An antibody Fv on the ribonuclease VapC of a Thermoprotei archaeon

The patch of VapC that this binder covers mixes greasy and charged ground. It takes in the very start of the target chain, a few helix faces carrying both acidic and basic side chains, and a loop running beside them. VapC proteins are best known as the toxin halves of bacterial and archaeal toxin–antitoxin pairs. The binder is an antibody Fv, one heavy and one light variable domain. Structures and outcomes alike are computed, not measured: the effects on binding are plausible, but they are only predictions.

Target, VapC: MMAEYLVDASALYPLILKLREEILSYADKLAVLDLTLYEVGNVLWKEHKKGKIKDLGSSAALFQEALAPLNRLTVDNLEEVLKVAVERNLTFYDASYVYVAEKLSLKLVTEDEEILEKCSDAVNLEIFSKSLRAQE
Starting binder, heavy and light chains: VH: QVQLQQSGPELVRPGVSVKISCKGSGHDLTYSFFHWVRQSHVKSLEWIGVIELSNGYTNYNQRFKGKATMTVDKSSSTAYLELARLTSEDSAIYYCSRGDYDNVMVLEYWGQGTTLTVSS VL: DIMLTQSPLSLPVSLGDQASISCRSSQGLNFDFAGNRLEWYLQKPGQSPKLLIYKGSNRASGVPDRFSGSGSGTDFILKISRVEAEDLGVYYCFQSKSIPTTFGGGTKLEIK

Predicted starting complex, target first:
């Protein structure tokens, strides 16, 4: 694995939709949390309820295939995540991404405006896309 | 006090593979992060990657894609670095280092180094 | 990749002199919570590198207080208040802000 980026669900979901199978060519650079699977599943469920998903089985398969090769990281320190959450008034879930990214020297990729405002090193998909292109 | 003992020097021909070991001892190493770094006359110090002993989490410098493979043996607290398709450009001293408990990307303890010579 | 530029490349001193070594980073090395991701190492001839300073300014265990690190963002300095013979060797800065983590090119501290 050569992960440089930790991607949360807010960025991963639209990224998978845009790139589809092409995301596999970047998979070795991307990490997610165990939490990310549950978050993506919840987004799919909500989009289905809104009628935005034509074929739930096909959509679930696309996301399953895109997630499978990604590096899945875990949170191992409750106290340190809580310190991050309290200091920046973030949810524990959002703070988990910030904590892991800083611990492992990864760049956090998110479309969540609260994280982007509160965390100086977080980048959105636009900046992320430019960074990937520059490495090519 | 943590101590890191690396395997001995290697003299090999181009095109083969070699596997270097790094055995940790001393304090509890269960949650340790082991790093690999090489030092050559030309390029000085280059970080190869990191591996977590407890779960096998790995992260590699992209420059070593397809060249380096890191593994661990939890029962012996030993990290391994395998180098494939060796060329003379791979001749260097290879170090292992253990990350600090609180700052896992800080290279706190270092092994003695393993000299690899690739000659035809 | 983050590039670290050390200066000077060679620093001749007399024993007892003060020495200053600079490390400049192509990008900021601070995290919001993990602090400055810049370390200093000393490598004596024939030996492995040894950690001197971590997170910009914290002395590692057993490192004499004549060593001090300072700086933030992109500019970092290692100072030795009174150079002793055991301080001679090559000093490297190292960043762990971004993968791949990278070393500076080194500064050789040597006798005039």
């Amino acid at each position: 694995m050569m992960a440089e980026y930790l991607v949360d669900a807010s960025a991963l979901y639209p990224l998978i939709l845009k790139l589809r199978e092409e995301i596999l060519s970047y998979a070795d650079k991307l990490a997610v949390l165990d939490l990310t699977l549950y978050e993506v599943g919840n987004v799919l469920w909500k989009e289905h309820k809104k009628g935005k998903i034509k074929d739930l089985g096909s959509s679930a398969a696309l996301f399953q295939e895109a997630l499978a090769p990604l590096n899945r990281l875990t949170v191992d320190n409750l106290e340190e995540v809580l310190k991050v959450a309290v200091e920046r008034n973030l949810t524990f879930y959002d703070a988990s991404y910030v904590y892991v990214a800083e611990k492992l020297s990864l760049k956090l990729v998110t479309e969540d405006e609260e994280i982007l405002e509160k965390c100086s090193d977080a980048v959105n998909l636009e900046i992320f896309s430019k960074s990937l292109r520059a490495q090519e | 006090q943590v101590q890191l003992q690396q395997s001995g020097p290697e003299l090999v021909r181009p095109g083969v593979s070699v596997k270097i070991s790094c055995k940790g001892s001393g304090h509890d190493l269960t949650y340790s992060f082991f790093h690999w770094v090489r030092q050559s006359h030309v390029k000085s110090l280059e970080w190869i990657g990191v591996i977590e002993l407890s779960n096998g989490y790995t992260n590699y410098n992209q420059r070593f894609k397809g060249k380096a493979t890191m593994t661990v043996d939890k029962s012996s607290s030993t990290a391994y670095l395998e180098l494939a398709r060796l060329t003379s450009e791979d001749s260097a001293i290879y170090y292992c280092s253990r990350g600090d408990y609180d700052n896992v990307m800080v290279l706190e303890y270092w092994g003695q180094g393993t000299t690899l010579t690739v000659s035809s | 990749d983050i590039m670290l530029t050390q200066s000077p490349l060679s620093l001749p001193v007399s024993l007892g002199d003060q020495a200053s070594i600079s490390c400049r980073s192509s990008q900021g090395l601070n995290f919001d919570f993990a602090g400055n991701r810049l370390e200093w190492y000393l490598q004596k001839p024939g030996q492995s590198p040894k950690l001197l300073i971590y997170k910009g300014s914290n002395r590692a265990s057993g490192v004499p207080d004549r060593f001090s690190g300072s700086g933030s963002g992109t500019d970092f300095i290692l100072k030795i208040s009174r150079v002793e013979a055991e301080d001679l060797g090559v000093y490297y800065c190292f960043q762990s802000k971004s993968i791949p983590t990278t070393f500076g090119g080194g500064t050789k501290l040597e006798i005039k």

Residues are numbered sequentially along each chain. Binder residues are always marked heavy or light; unmarked ones belong to the target. At the start, heavy Y57, N59 and Q62 lie against M1 and M2, heavy F33 covers K103 and L104, and light F33 sits among V84, E87, R88 and V98. Light F31 and D32 lie near E102 and D121. Each round changes the best design so far.

1. Heavy T58 only grazes M1, while light I99 packs against S105. I'm curious whether heavy T58D + light I99L leaves the target bound more firmly than the best design so far does.
Result: Yes, more firmly, by prediction, and both mutations are carried forward. Yet heavy D58 still only grazes M1 and light L99 still packs against S105, so the contacts do not explain the gain.

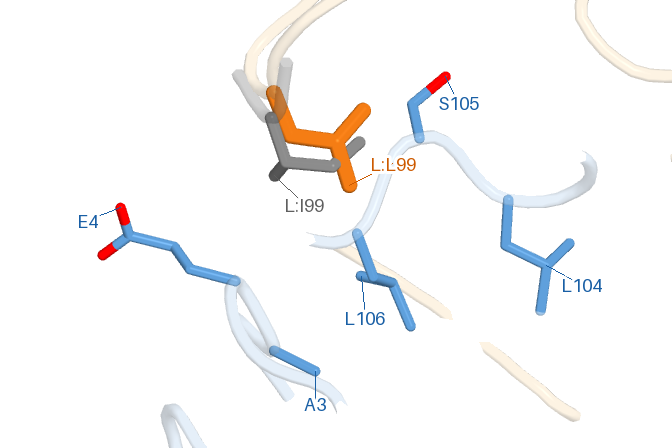
Light I99L near the target's L104, S105 and L106, with the old side chain gray, the new one orange and the target's residues blue. The close-ups each come from a single predicted structure, whose polar contacts are dashed; only those that persist from model to model count as bonds in the text.

2. Heavy D58 grazes M1, and light F31 lies against E102, S105 and D121. Can you tell me whether binding gets worse or better with heavy D58T + light F31G?
Result: Much worse, most likely; the model no longer places the binder with confidence, so no new contacts can be read. Glycine has no side chain to replace the phenylalanine ring, which may matter more than heavy T58, a residue the starting design already had. The pair was not tested apart.

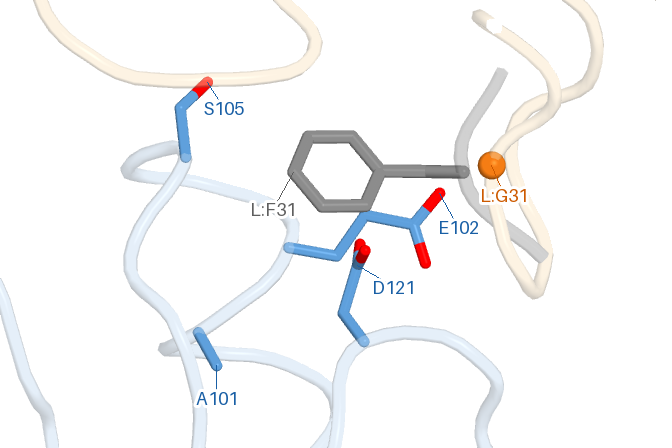
Light F31G near the target's A101, E102, S105 and D121.

3. Heavy M105 packs on L104. Light D32 forms a salt bridge with R88 and hydrogen bonds with S120, but its negative charge also sits near E102 and D121. Does heavy M105L + light D32L tend to improve or spoil binding?
Result: It tends to spoil it, according to the model. The whole binder resettles: heavy L105 moves to S105, and light L32 packs on E102, L108, C119 and A122. Heavy Y57 loses L73 and L104 in the shift, which may contribute to the decline.

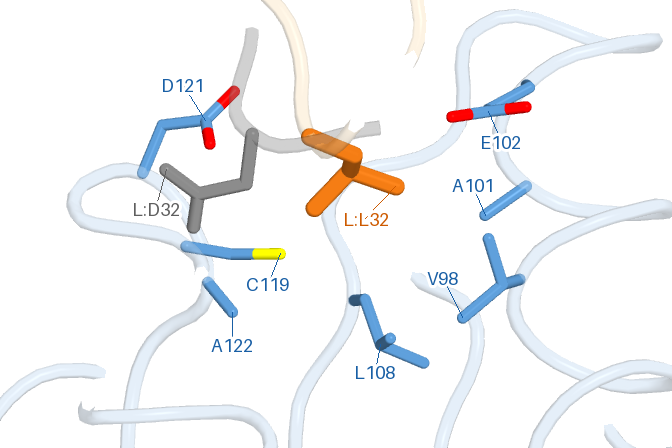
Light D32L near the target's E102, L108, C119 and A122, with the old binder laid onto the new pose.

4. Heavy Y57 packs its ring on L73 and L104; light S98 grazes S105. If we introduced heavy Y57F + light S98G, should we expect the binder to improve?
Result: No, expect no meaningful change, so the best design so far stands. Heavy F57 keeps both leucine contacts, while light G98 touches nothing steadily. The ring probably matters more here than the tyrosine's hydroxyl.

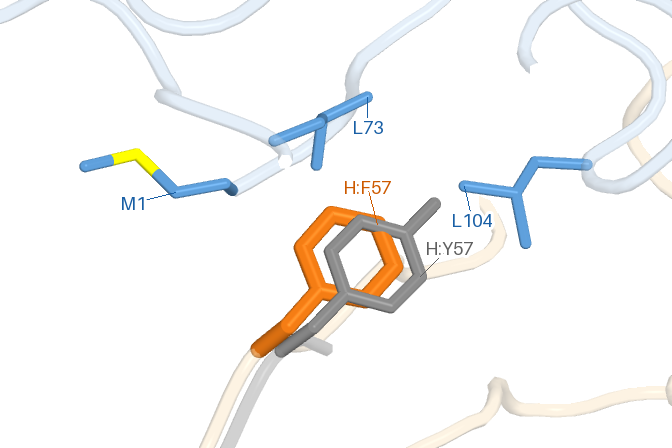
Heavy Y57F near the target's M1, L73 and L104.

5. Heavy V104 packs on K103, light D32 pairs with R88 and bonds with S120, and light A34 offers a backbone hydrogen bond to E102. Tell me whether heavy V104P + light D32T + light A34F affects how the binder binds the target.
Result: It seems to: predicted binding weakens. Heavy P104 keeps K103, and light F34 keeps its backbone bond while adding packing on Y99, E102 and K103. Light T32 retains only a backbone bond to E102; being small and uncharged, it may not make up for the lost grip on R88, though three mutations came together.

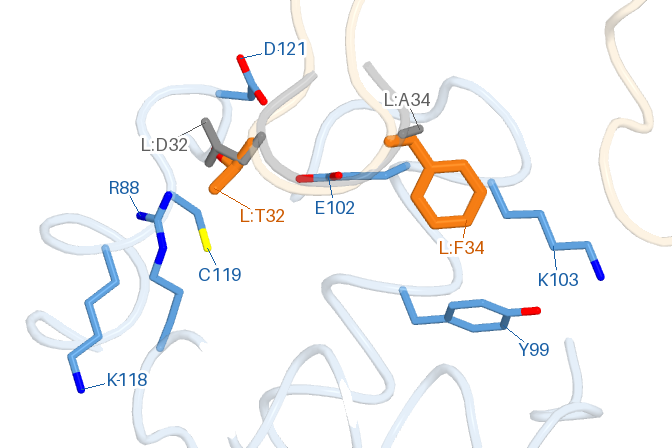
Light D32T and light A34F near the target's R88, Y99, E102 and K103.

6. Heavy Y101 has no steady contact. Light F31 lies against E102, S105 and D121, and light L99 against S105. Does heavy Y101K + light F31R + light L99I leave the binder binding the target better or worse than the best design so far?
Result: Better, the model suggests, and all three are carried forward. Light R31 forms a salt bridge with E102 and its side chain hydrogen-bonds to the backbone of A101 and L106. Light I99 pairs backbone to backbone with S105, while heavy K101 still touches nothing steadily. A positive side chain plausibly suits this acidic spot, but the round does not isolate it.

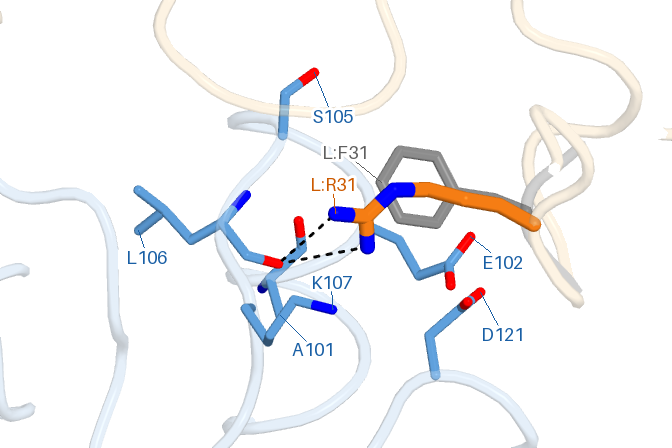
Light F31R near the target's A101, E102, S105 and L106.

7. Light F33 is buried among V84, E87, R88, V98 and E102, and light P100 grazes E4. Would light F33S + light P100N leave the target bound more firmly?
Result: No, less firmly, by prediction. Light S33 hydrogen-bonds with R88 and E102 but gives up the packing, and light N100 merely grazes M2 and E4. A small polar side chain probably cannot replace the ring's greasy cover.

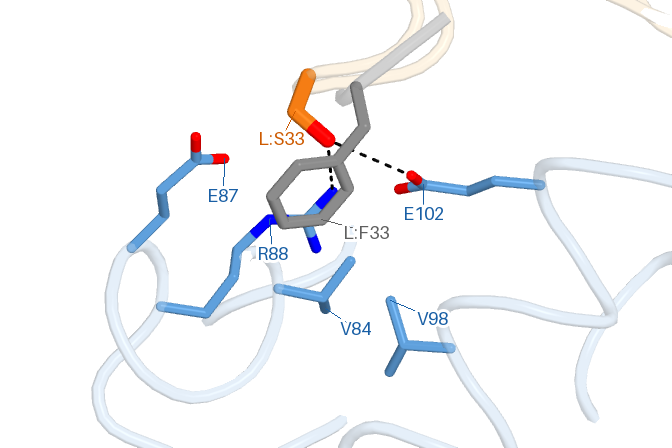
Light F33S near the target's V84, E87, R88, V98 and E102.

8. Heavy F33 packs on K103 and L104, while light S96 gives a backbone hydrogen bond to S105. Does binding get worse or better with heavy F33I + light S96G?
Result: Worse, most likely. Heavy I33 has no steady contact, whereas light G96 keeps its backbone bond. Losing the aromatic cover over K103 and L104 is the likelier cause, though the mutations were made together.

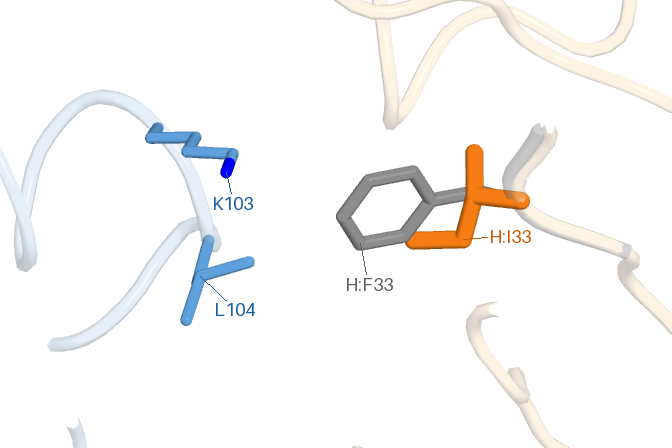
Heavy F33I near the target's K103 and L104.

9. Heavy N59 packs on M1 and M2, and its side chain hydrogen-bonds to the backbone of A3. Light K97 forms a salt bridge with D121. I would appreciate knowing whether heavy N59I + light K97N tends to improve or spoil binding.
Result: It tends to spoil it badly, in the model's estimate. Heavy I59 only grazes M1, A3 and L104, and light N97 only grazes S105 and D121. Isoleucine's side chain cannot hydrogen-bond and asparagine carries no charge, so both swaps may cost something.

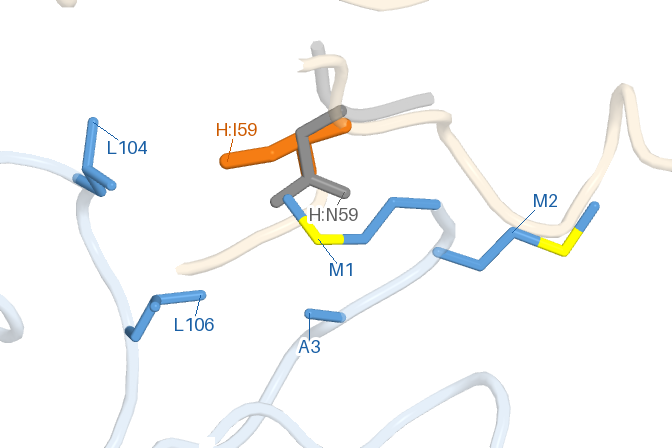
Heavy N59I near the target's M1, M2, A3 and L104.

10. Heavy D58 now hydrogen-bonds through its side chain to the backbone of M1; light P100 grazes E4. If we introduced heavy D58N + light P100L, should we expect improvement?
Result: No, expect no meaningful change, and neither mutation is kept. Heavy N58 only grazes M1, and heavy Y57 and N59 also lose their packing there, but light L100 gains packing on M2. Those losses and that gain may roughly cancel.

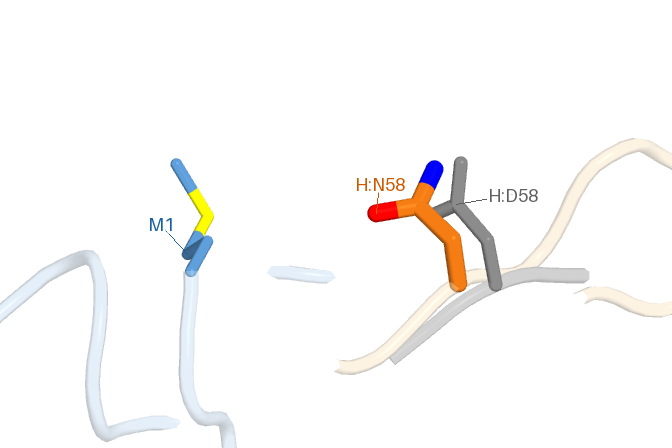
Heavy D58N near the target's M1.

11. Light R31 holds E102 by a salt bridge and reaches the backbone of A101 and L106, while light A34 gives E102 a backbone hydrogen bond. Does light R31P + light A34Y affect how the binder binds the target?
Result: It doesn't appear to, by prediction, and the best design so far stays. Light P31 loses all steady contact and light D32 lets go of R88, but light Y34 packs on E102 and K103. That new aromatic packing may offset the losses.

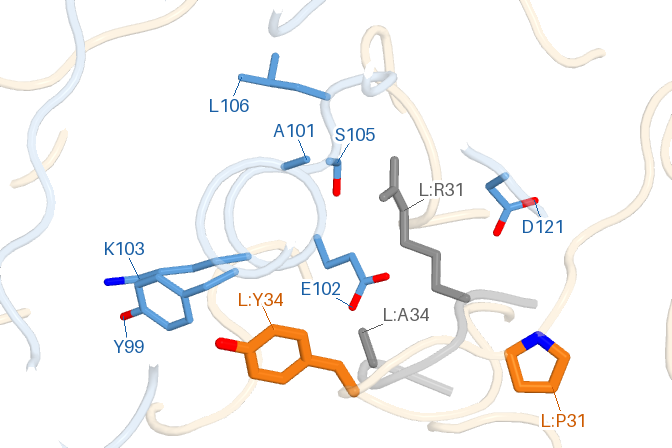
Light R31P and light A34Y near the target's A101, E102, K103 and L106.

12. The same light R31 contacts are at stake, along with light I99, which pairs backbone to backbone with S105. Does light R31N + light I99T leave the binder better or worse than the best design so far?
Result: Far worse, the model predicts. Light N31 still packs on E102 and hydrogen-bonds with D121; light T99 keeps its pairing and adds a side-chain bond to the backbone of A3. The arginine's charge is gone, but these contacts do not explain so large a drop.

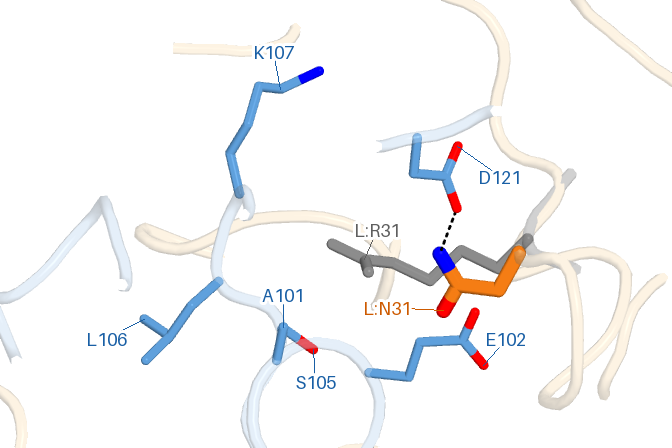
Light R31N near the target's A101, E102, S105, L106 and D121.

13. Heavy N59 holds M1, M2 and the backbone of A3; light R31 holds E102; light A34 gives E102 its backbone bond. I'm curious whether heavy N59K + light R31K + light A34R binds more firmly.
Result: No, far less firmly, by prediction, and the binder has no reliable placement to read contacts from. Light K31 keeps the positive charge, so charge alone at that position does not seem enough to rescue the trio. Which mutation does the harm is unknown.

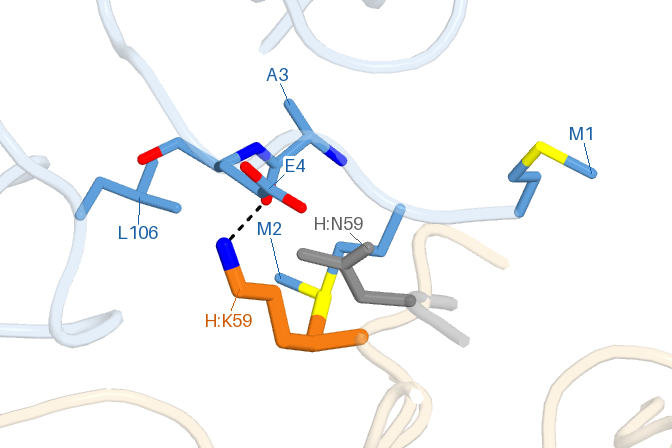
Heavy N59K near the target's M1, M2, A3 and E4.

14. Heavy Y57 packs on M1, L73 and L104, and light R31 holds E102. Does binding get worse or better with heavy Y57T + light R31Q?
Result: Much worse, most likely, and again the modelled position is too uncertain to describe. Threonine has no ring to lay on the leucines and glutamine has no charge for E102. Either loss could contribute.

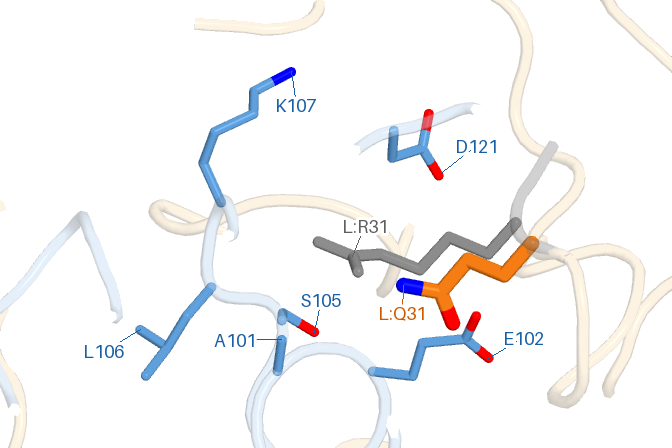
Light R31Q near the target's A101, E102, S105 and L106.

15. Light D32 pairs with R88, touches C119 and bonds with S120, yet sits close to the like-charged E102 and D121. Light T101 has no steady contact. Does light D32L + light T101V tend to improve or spoil binding?
Result: It tends to improve it, by prediction, and both mutations are carried forward. Light L32 packs on R88, K118 and C119 and gives backbone hydrogen bonds to R88 and E102; light V101 only grazes S105. Light R31 moves its salt bridge from E102 to D121. Removing a negative charge beside two acids may help, although light D32L fared worse in round 3, in other company and a shifted pose.

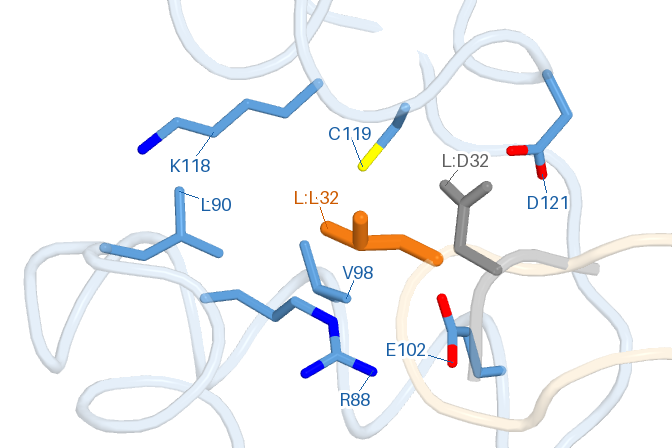
Light D32L near the target's R88, E102, K118, C119 and D121.

16. Heavy D58 now bonds to M1 through both backbone and side chain, heavy D100 touches nothing steadily, and light L32 packs on R88, K118 and C119. If we introduced heavy D58T + heavy D100S + light L32D, should we expect improvement?
Result: No, expect a steep decline. Heavy T58 only grazes M1, and heavy S100 remains without steady contact. Light D32 regains hydrogen bonds with S120 but loses its packing on R88 and K118. The weaker hold on M1 and the returning negative charge may both count.

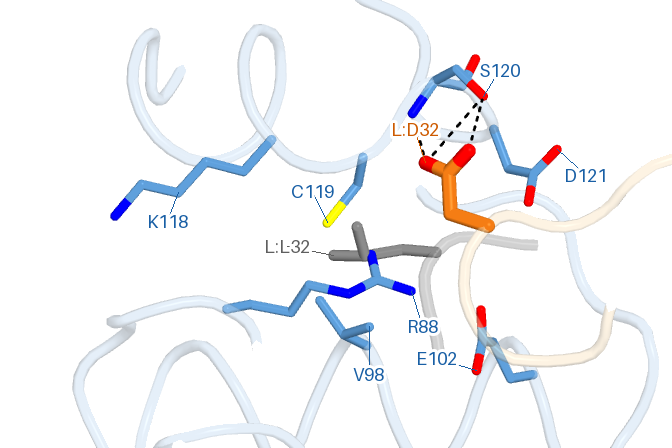
Light L32D near the target's R88, K118, C119, S120 and D121.

17. Heavy D58 holds M1 as before, heavy V104 packs on K103, and light I99 both packs on and pairs with S105. Does heavy D58G + heavy V104I + light I99V affect how the binder binds the target?
Result: It seems to: predicted binding weakens greatly. Heavy I104 and light V99 keep their contacts, but heavy G58 only grazes M1, heavy F33 loses K103 and L104, and heavy Y57 loses L104. The lost aromatic packing may explain much of the fall, though no single mutation can be blamed.

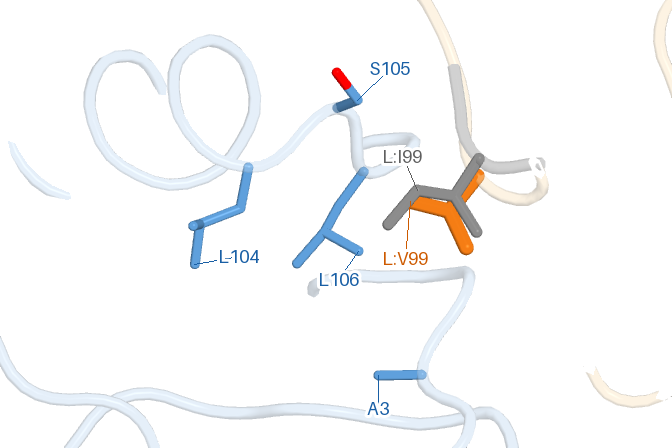
Light I99V near the target's A3, L104, S105 and L106.

The best design overall is therefore the one from round 15, predicted to bind far better than the start. It carries heavy T58D + heavy Y101K + light F31R + light D32L + light T101V, with light 99 back to its original isoleucine.

Final binder, heavy and light chains: VH: QVQLQQSGPELVRPGVSVKISCKGSGHDLTYSFFHWVRQSHVKSLEWIGVIELSNGYDNYNQRFKGKATMTVDKSSSTAYLELARLTSEDSAIYYCSRGDKDNVMVLEYWGQGTTLTVSS VL: DIMLTQSPLSLPVSLGDQASISCRSSQGLNRLFAGNRLEWYLQKPGQSPKLLIYKGSNRASGVPDRFSGSGSGTDFILKISRVEAEDLGVYYCFQSKSIPVTFGGGTKLEIK

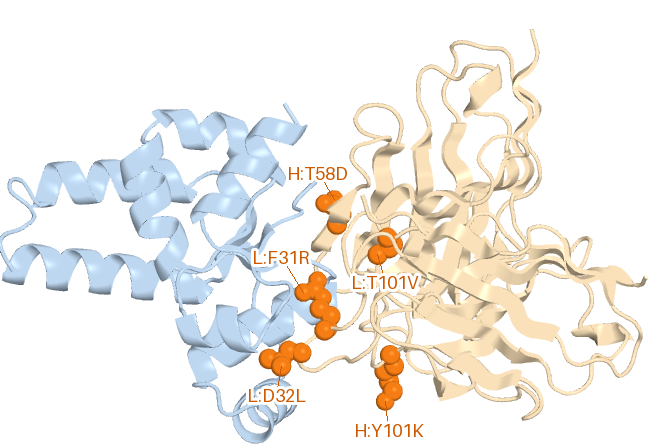
The whole final complex, with the target pale blue, the binder pale orange and the side chains that differ from the start shown as orange spheres.

What does this target want from a binder? The predictions favor aromatic rings at heavy 33, over K103 and L104, and at heavy 57, over L73 and L104, where phenylalanine serves about as well as tyrosine. They also favor a ring at light 33, among V84, E87 and R88. Small or non-aromatic replacements at these positions accompany every decline seen there, though always alongside another mutation.

At the start of the target chain, heavy N59 suits M1 and the backbone of A3; isoleucine and lysine there both came with large losses. Heavy D58 bonds well to M1, but asparagine was tolerated in one pairing, so its charge may not be essential. Heavy K65 makes a salt bridge with D28 that was never tested.

Near E102 and D121, the predictions lean toward a positive side chain at light 31 and a greasy one at light 32. Both depend on their surroundings: proline at light 31 was tolerated beside light Y34, and light L32 scored poorly before light R31 was in place. At light 99, isoleucine and leucine both appear in improved designs, while threonine and valine appear only in poor combinations. Above all, it seems wise to avoid stripping rings from the greasy patches, or placing negative charge beside E102 and D121 without a clear gain elsewhere.